# Nanobody substitutions against a Companilactobacillus transcriptional regulator

The target, a transcriptional regulator from Companilactobacillus sp.: MIELSKRKLAYLEELYSDYTNINNLIATRVLELDHPWKQTDENIGGGRSSHISRPQEEIVIKRENDIRLQWLLKLQVAGDKAVEQFTDEQQRMYELKYLSNDYYDWEIVGDIMGCSHTSIYRKRYKFLELLGKQIGYC

The starting nanobody, numbered sequentially along its chain: EVQLVESGGGLVQPGGSLRLSCVGSGRTARIKSMGWYRQAPGQEPEFLARITRAGSTKYADSVKGRFTISRDLAKSTVYLQMDYLKPEDTAVYYCNARLFLRGAEAWGQGTQVTVSS

Structure prediction before any mutation:
């Protein structure tokens, strides 16, 4: 597909937001897989003494089979490749939209950058397209 | 705010190996790249290695082939594997992060590496 739909563009914005926090999302999921304390705690009524020991080999296999972790790693790779390709302008858009913690909408980003609203929408499309290409949307 | 903490320094004999670690915490989404520098007494800081988000690496000629930069799955910890260490490698080793938002940098506190018999 050459052109991105409205729904895919909205989802790509969501993916950039997730990518911004990707290191934490990956680290959290790895910790959950390595330390299943939540599963043990929920089995309180079982009455078993549990000493959780997981061989390194088992942990590696569990990570490789975890659909959530594998998706996060794919998104990390895709986002990293998109960021590497940013023009100076696209880097500024990313900083304002995702890194500033001010939750600017795109029109405000355009105002800060001195762009018309029509111009910022064209630039938004190209910005989202970078990530879209890395995940196979276009 | 990005915080960096180094570890893994110590005393090693010539020809030996060490692996340094640098753990990033805080606003790590702002990190563009991470790298290593060292400073011996009375010397200017020396660049050693850097790794970008996408995995591109750069090494100083003085350490190329002996030092290897890498990172963990979450890319929040960066390592420096140092092989065939020489007395000239004796220095304080610093972790560095280059950041988004006006090109700011973050530095760790440093870890001492001493290579002597």

All structures and outcomes here come from computational prediction, and none was measured.

## 1. Positions 28 and 54

How does the starting nanobody respond to T to S at position 28 in CDR1 and A to H at position 54 in CDR2?

The mutant ranks far lower, so the start remains the incumbent, the best design so far. Binder T28 has no consistent target contact, and A54 only grazes target D80 and E84. The mutant cannot be placed reliably on the target. Histidine may be too bulky here, but the substitutions are not tested separately.

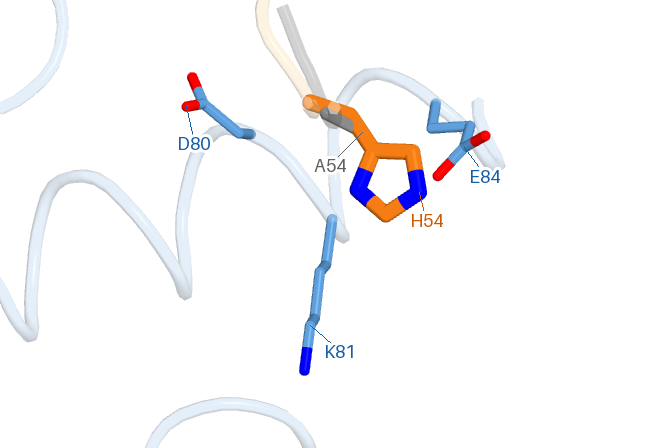
A to H at position 54, overlaid on the earlier pose near target D80, K81 and E84, with the old side chain gray, the new one orange and target residues blue. Each close-up shows one of several predicted models, with close polar atoms joined by dashes; only those that persist from model to model count as bonds in the text.

## 2. Positions 56 and 100

What follows from S to R at position 56 in CDR2 and F to Q at position 100 in CDR3?

Predicted binding is sharply reduced. Binder S56 only brushes target E84, whereas F100 nestles among target V83, Q91, Y94, E95 and L99. The mutant has no dependable binding geometry. Trading a large nonpolar ring for a polar amide is the likelier cause, though arginine may contribute.

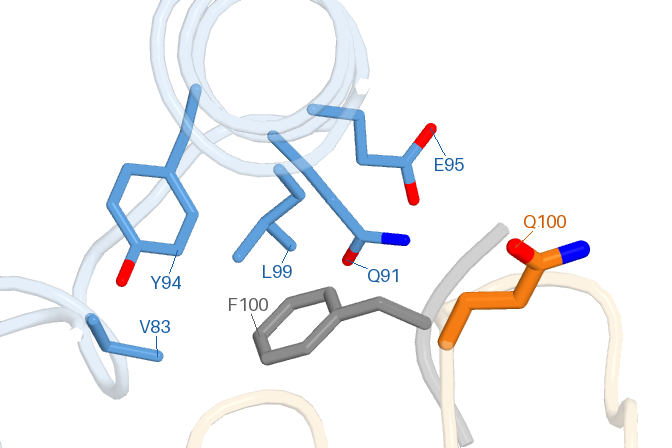
F to Q at position 100, overlaid on the earlier pose among target V83, Q91, Y94, E95 and L99.

## 3. Positions 29, 53 and 101

How does a mutant fare with A to L at position 29, R to H at position 53 and L to Y at position 101?

It underperforms badly in silico. In the incumbent, A29 touches target T20, while R53 hydrogen-bonds to target Y19 and lies against D80. Binder L101 rests on target E95 and hydrogen-bonds to it through the backbone. The mutant's placement is uncertain. Histidine lacks arginine's reach and steady positive charge, but with every CDR altered, the cause cannot be singled out.

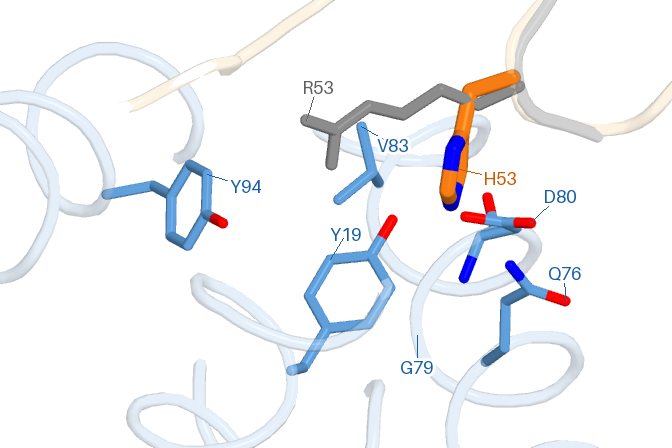
R to H at position 53, overlaid on the earlier pose near target Y19, Q76, D80, V83 and Y94.

## 4. Positions 30, 53 and 100

What happens with R to E at position 30, R to Q at position 53 and F to S at position 100?

The combination is predicted to be severely damaging, and no trustworthy complex emerges. It removes the arginine that hydrogen-bonds to the backbone of target L99, the arginine beside target Y19 and D80, and the ring among V83, Y94 and L99. Losing nonpolar bulk and positive charge could both hurt at this partly hydrophobic, partly acidic site.

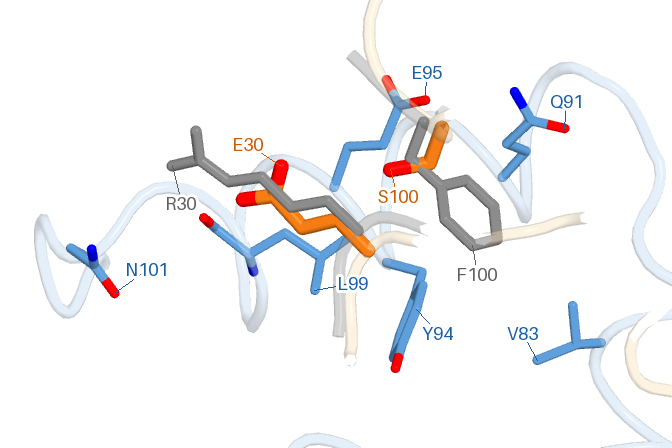
F to S at position 100 and R to E at position 30, overlaid on the earlier pose near target V83, Y94, E95, L99 and N101.

## 5. Positions 30 and 102

What is the effect of R to L at position 30 with R to M at position 102?

Predicted binding is improved, and this mutant becomes the incumbent. Binder R30 hydrogen-bonds to the backbone of target L99, whereas L30 makes a nonpolar contact with that residue. Binder R27 takes over the hydrogen bonding, and T52 gains a hydrogen bond to target E84. Neither residue at position 102 holds a consistent contact. Leucine against leucine is a plausible source of the gain, although the substitutions share the credit.

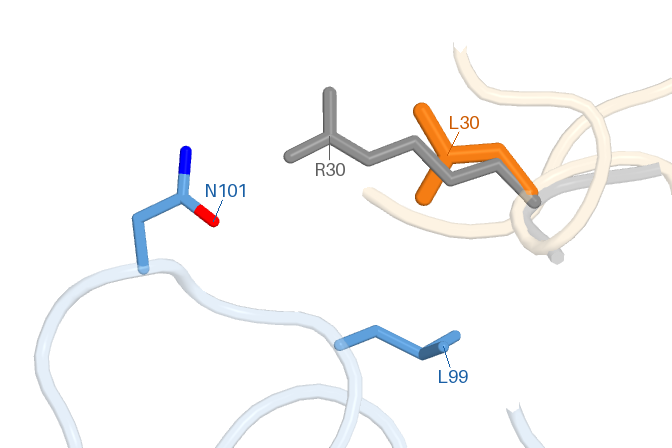
R to L at position 30, beside target L99 and N101.

## 6. Position 30

Where does L to F at position 30 rank?

It ranks far below the incumbent. Phenylalanine still lies against target L99, and binder F100 even gains a backbone hydrogen bond to target Q91. The contacts do not explain the drop, but a rigid ring may fit less well than branched leucine.

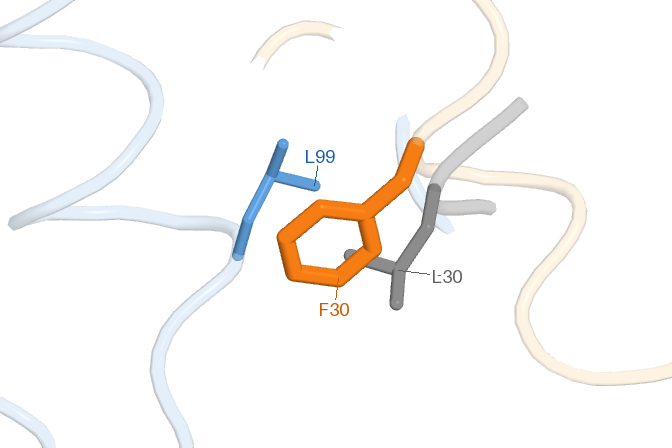
L to F at position 30, beside target L99.

## 7. Positions 29 and 30

How do A to Y at position 29 and L to M at position 30 perform together?

They are predicted to impair binding substantially. Position 29 shifts from target T20 to L99, which M30 also touches. Binder R27 loses its hydrogen bond to that residue's backbone, and F100 loses contact with target E95. New contacts apparently fail to compensate: a salt bridge from R53 to target D80, a backbone hydrogen bond from F100 to target Q91, and M102 against target D88. Tyrosine may crowd CDR1, but its effect is not isolated.

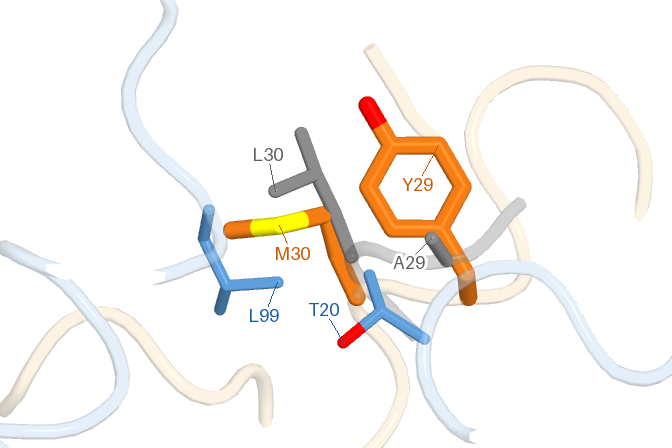
A to Y at position 29 and L to M at position 30, near target T20 and L99.

## 8. Position 101

What does L to K at position 101 do?

The mutant outperforms the incumbent in silico and replaces it. Lysine stays against target E95 but lacks the backbone hydrogen bond that leucine makes there. Binder F100 gives up contact with E95 and gains a backbone hydrogen bond to target Q91, while M102 settles against target D88 and Q91. A positive side chain plausibly suits the neighboring glutamate, although no salt bridge is seen.

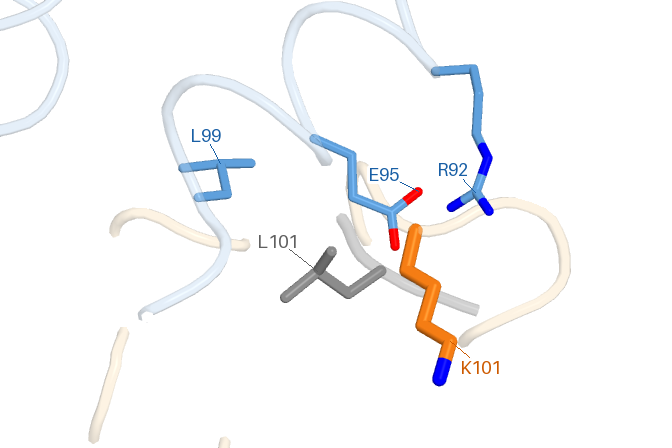
L to K at position 101, near target R92, E95 and L99.

## 9. Position 100

How is predicted binding affected by F to Y at position 100?

It is greatly reduced. Binder F100 sits among target V83, Q91, Y94 and L99, but the tyrosine mutant has no reliable placement. Since the only addition is a hydroxyl, the pocket probably lacks room or a polar partner at the ring's tip.

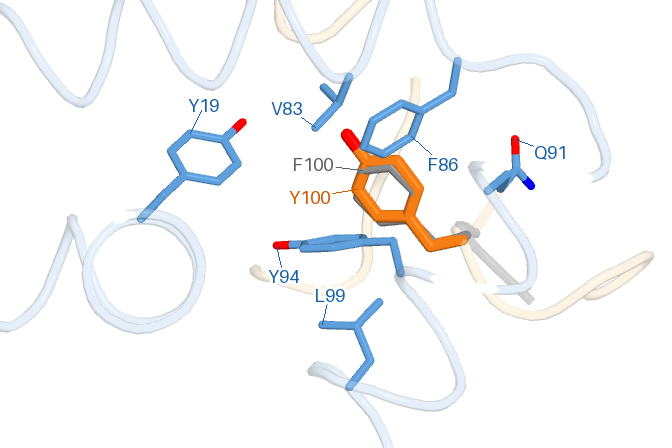
F to Y at position 100, overlaid on the earlier pose among target Y19, V83, F86, Q91, Y94 and L99.

## 10. Position 100

What comes of F to N at position 100?

This mutant ranks far lower and yields no credible complex. Asparagine is short and polar, so it probably cannot reproduce the ring's contacts with target V83, Y94 and L99.

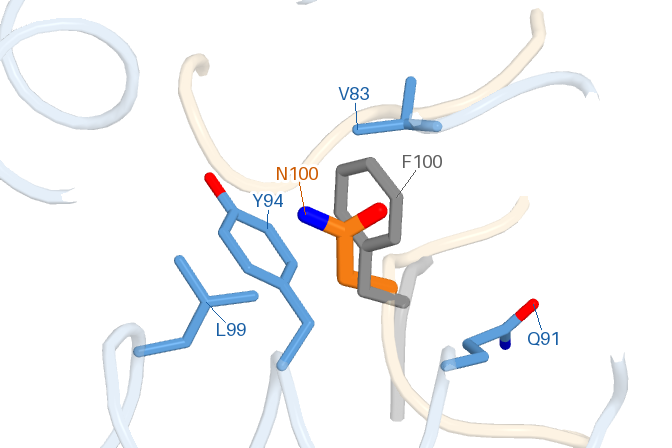
F to N at position 100, overlaid on the earlier pose among target V83, Q91, Y94 and L99.

## 11. Position 100

How does F to A at position 100 compare with the incumbent?

It is predicted to be highly damaging, leaving the binding geometry unresolved. Alanine is nonpolar and could in principle keep the backbone hydrogen bond to target Q91. The result therefore suggests that the ring's bulk is needed to fill the pocket.

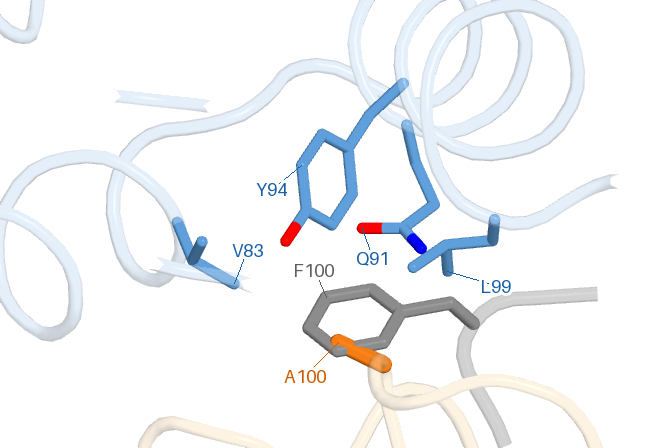
F to A at position 100, among target V83, Q91, Y94 and L99.

## 12. Position 99

What results from L to N at position 99 in the binder's CDR3?

The mutant underperforms by a wide margin in silico. Binder L99 only skims target Q91, yet with asparagine the nanobody cannot be positioned with confidence. Direct contacts do not account for this. A nonpolar residue here may support the loop that presents F100.

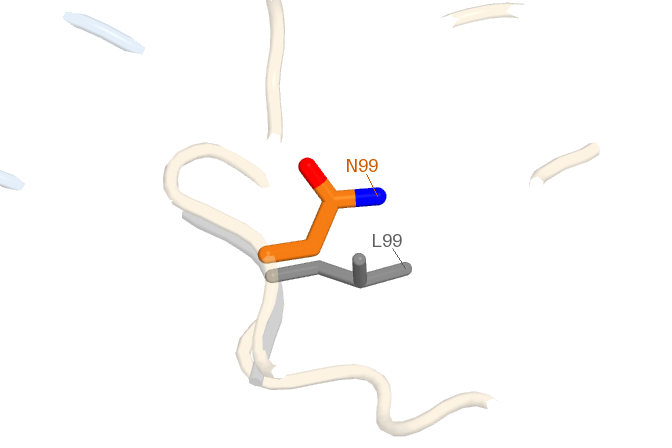
L to N at binder position 99, overlaid on the earlier pose, with no target residue close enough to draw.

## 13. Positions 55, 56 and 99

What is the outcome of G to E at position 55, S to T at position 56 and L to M at position 99?

The set is predicted to be advantageous and becomes the incumbent. Position 55 has no consistent contact before or after. Binder T56 keeps the hydrogen bond to target E84 that S56 makes by this stage, and M99, nonpolar like leucine, still only skims target Q91. Binder A54 loses contact with target D80, and M102 with target D88 and Q91. The contacts leave the gain unexplained, and no single substitution can claim it.

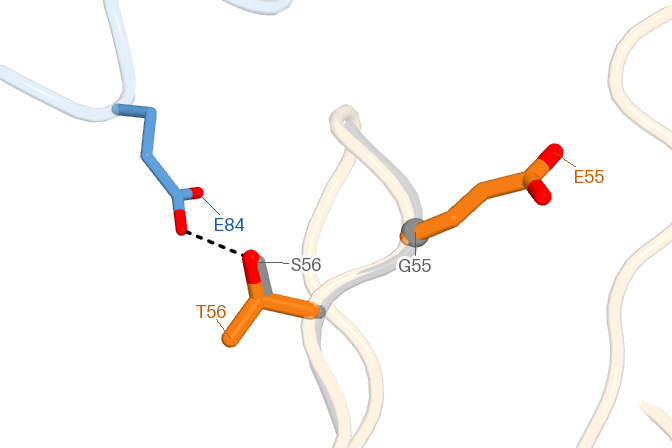
S to T at position 56 and G to E at position 55, near target E84.

## 14. Position 30

In this background, how does L to F at position 30 fare?

It again ranks far lower. The ring keeps contact with target L99, while binder A54 regains target D80 and M102 regains target D88. Added contacts thus need not mean better predicted binding, and the repeated result suggests that leucine's shape suits this position better.

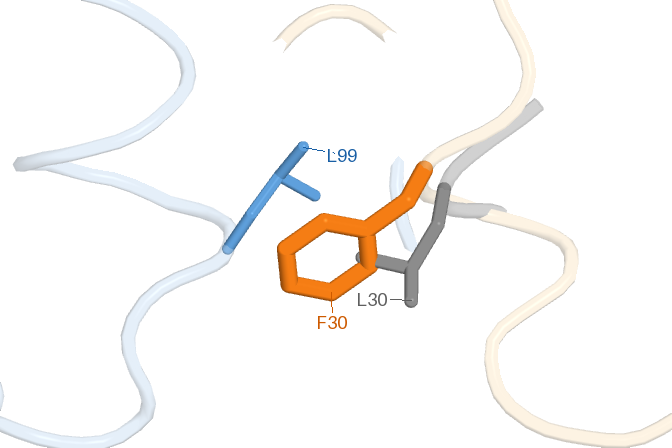
L to F at position 30, next to target L99.

## 15. Position 53

What follows from R to M at position 53?

It is predicted to impair binding severely, and no dependable complex forms in the model. Binder R53 hydrogen-bonds to target Y19 and lies against target D80, forming a salt bridge with it. Methionine offers a long flexible chain without the charge or hydrogen-bond donors, so arginine's polar tip appears to matter.

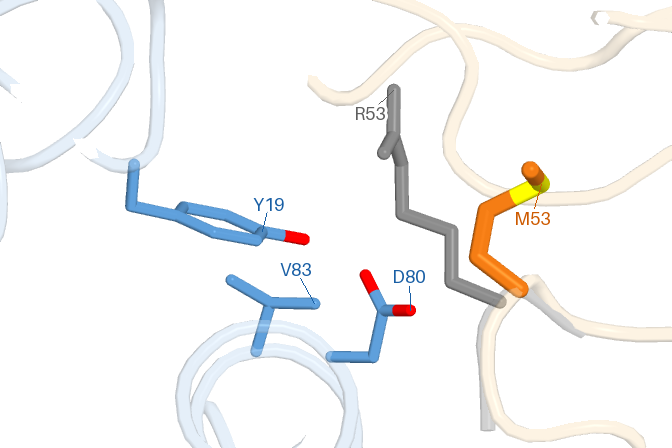
R to M at position 53, overlaid on the earlier pose near target Y19, D80 and V83.

## 16. Positions 28, 52 and 54

How does the nanobody respond to T to I at position 28, T to Q at position 52 and A to L at position 54?

Predicted binding is much reduced, and the mutant's placement is unreliable. Binder T28 only brushes target N23, but T52 and A54 both sit against target E84, with T52 hydrogen-bonded to it. Larger residues may crowd this close approach. That would fit the earlier histidine at position 54, though neither mutant isolates the cause.

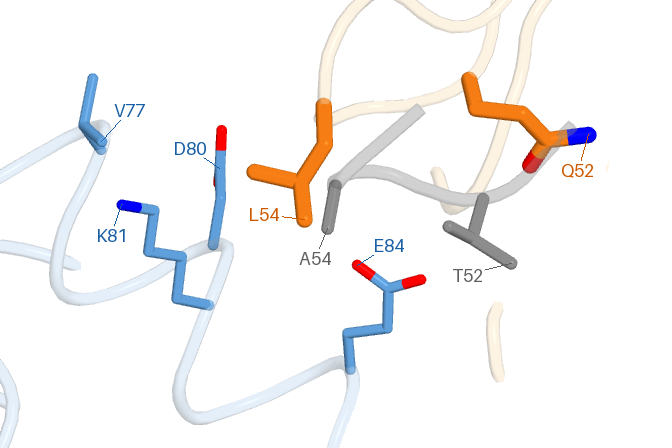
A to L at position 54 and T to Q at position 52, near target V77, D80, K81 and E84.

## 17. Positions 27, 30 and 100

What happens with R to K at position 27, L to W at position 30 and F to L at position 100?

The mutant ranks far lower, with no convincing binding geometry. Binder R27, L30 and F100 all engage target L99, through a hydrogen bond to its backbone or through nonpolar contact. Lysine has fewer hydrogen-bonding options, tryptophan is bulky, and leucine may underfill the pocket. Any of these could contribute.

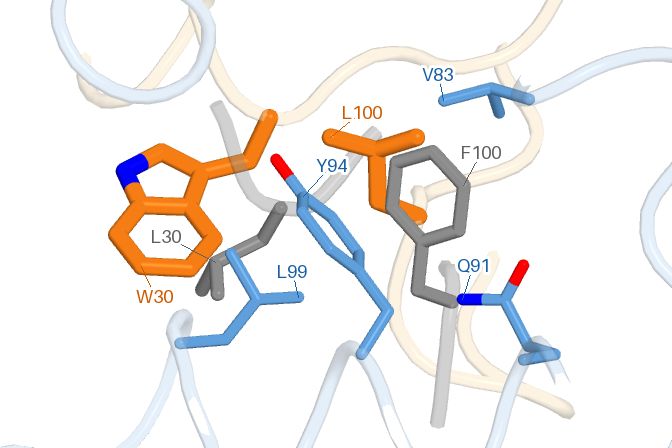
F to L at position 100 and L to W at position 30, near target V83, Q91, Y94 and L99.

## The best design and what the target wants

The best design is mutant 13, which ranks far above the start in silico and has a confidently predicted interface: EVQLVESGGGLVQPGGSLRLSCVGSGRTALIKSMGWYRQAPGQEPEFLARITRAETTKYADSVKGRFTISRDLAKSTVYLQMDYLKPEDTAVYYCNARMFKMGAEAWGQGTQVTVSS

It carries L30, E55, T56, M99, K101 and M102 in place of the starting residues.

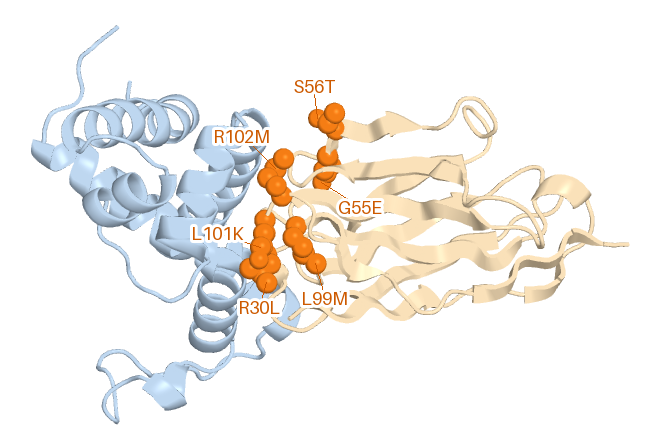
The final complex, with the target pale blue, the binder pale orange and side chains that differ from the start as orange spheres.

The predictions favor phenylalanine at binder position 100, filling the pocket of target V83, Q91, Y94 and L99, and arginine at position 53, engaging target Y19 and D80. They favor leucine at position 30 against target L99, and lysine over leucine at position 101 beside target E95.

The best model also has hydrogen bonds from binder R27 to the backbone of target L99 and from binder K32 to target Q91. Small residues surround target E84, with binder T52 and T56 hydrogen-bonding to it and A54 resting against it. These roles are less certain because none is tested alone.

The predictions argue against tyrosine or small side chains at binder position 100, an aromatic ring at 30, methionine at 53 and asparagine at 99. Larger residues at 29, 52 and 54 also look unfavorable, although that evidence comes only from combined substitutions.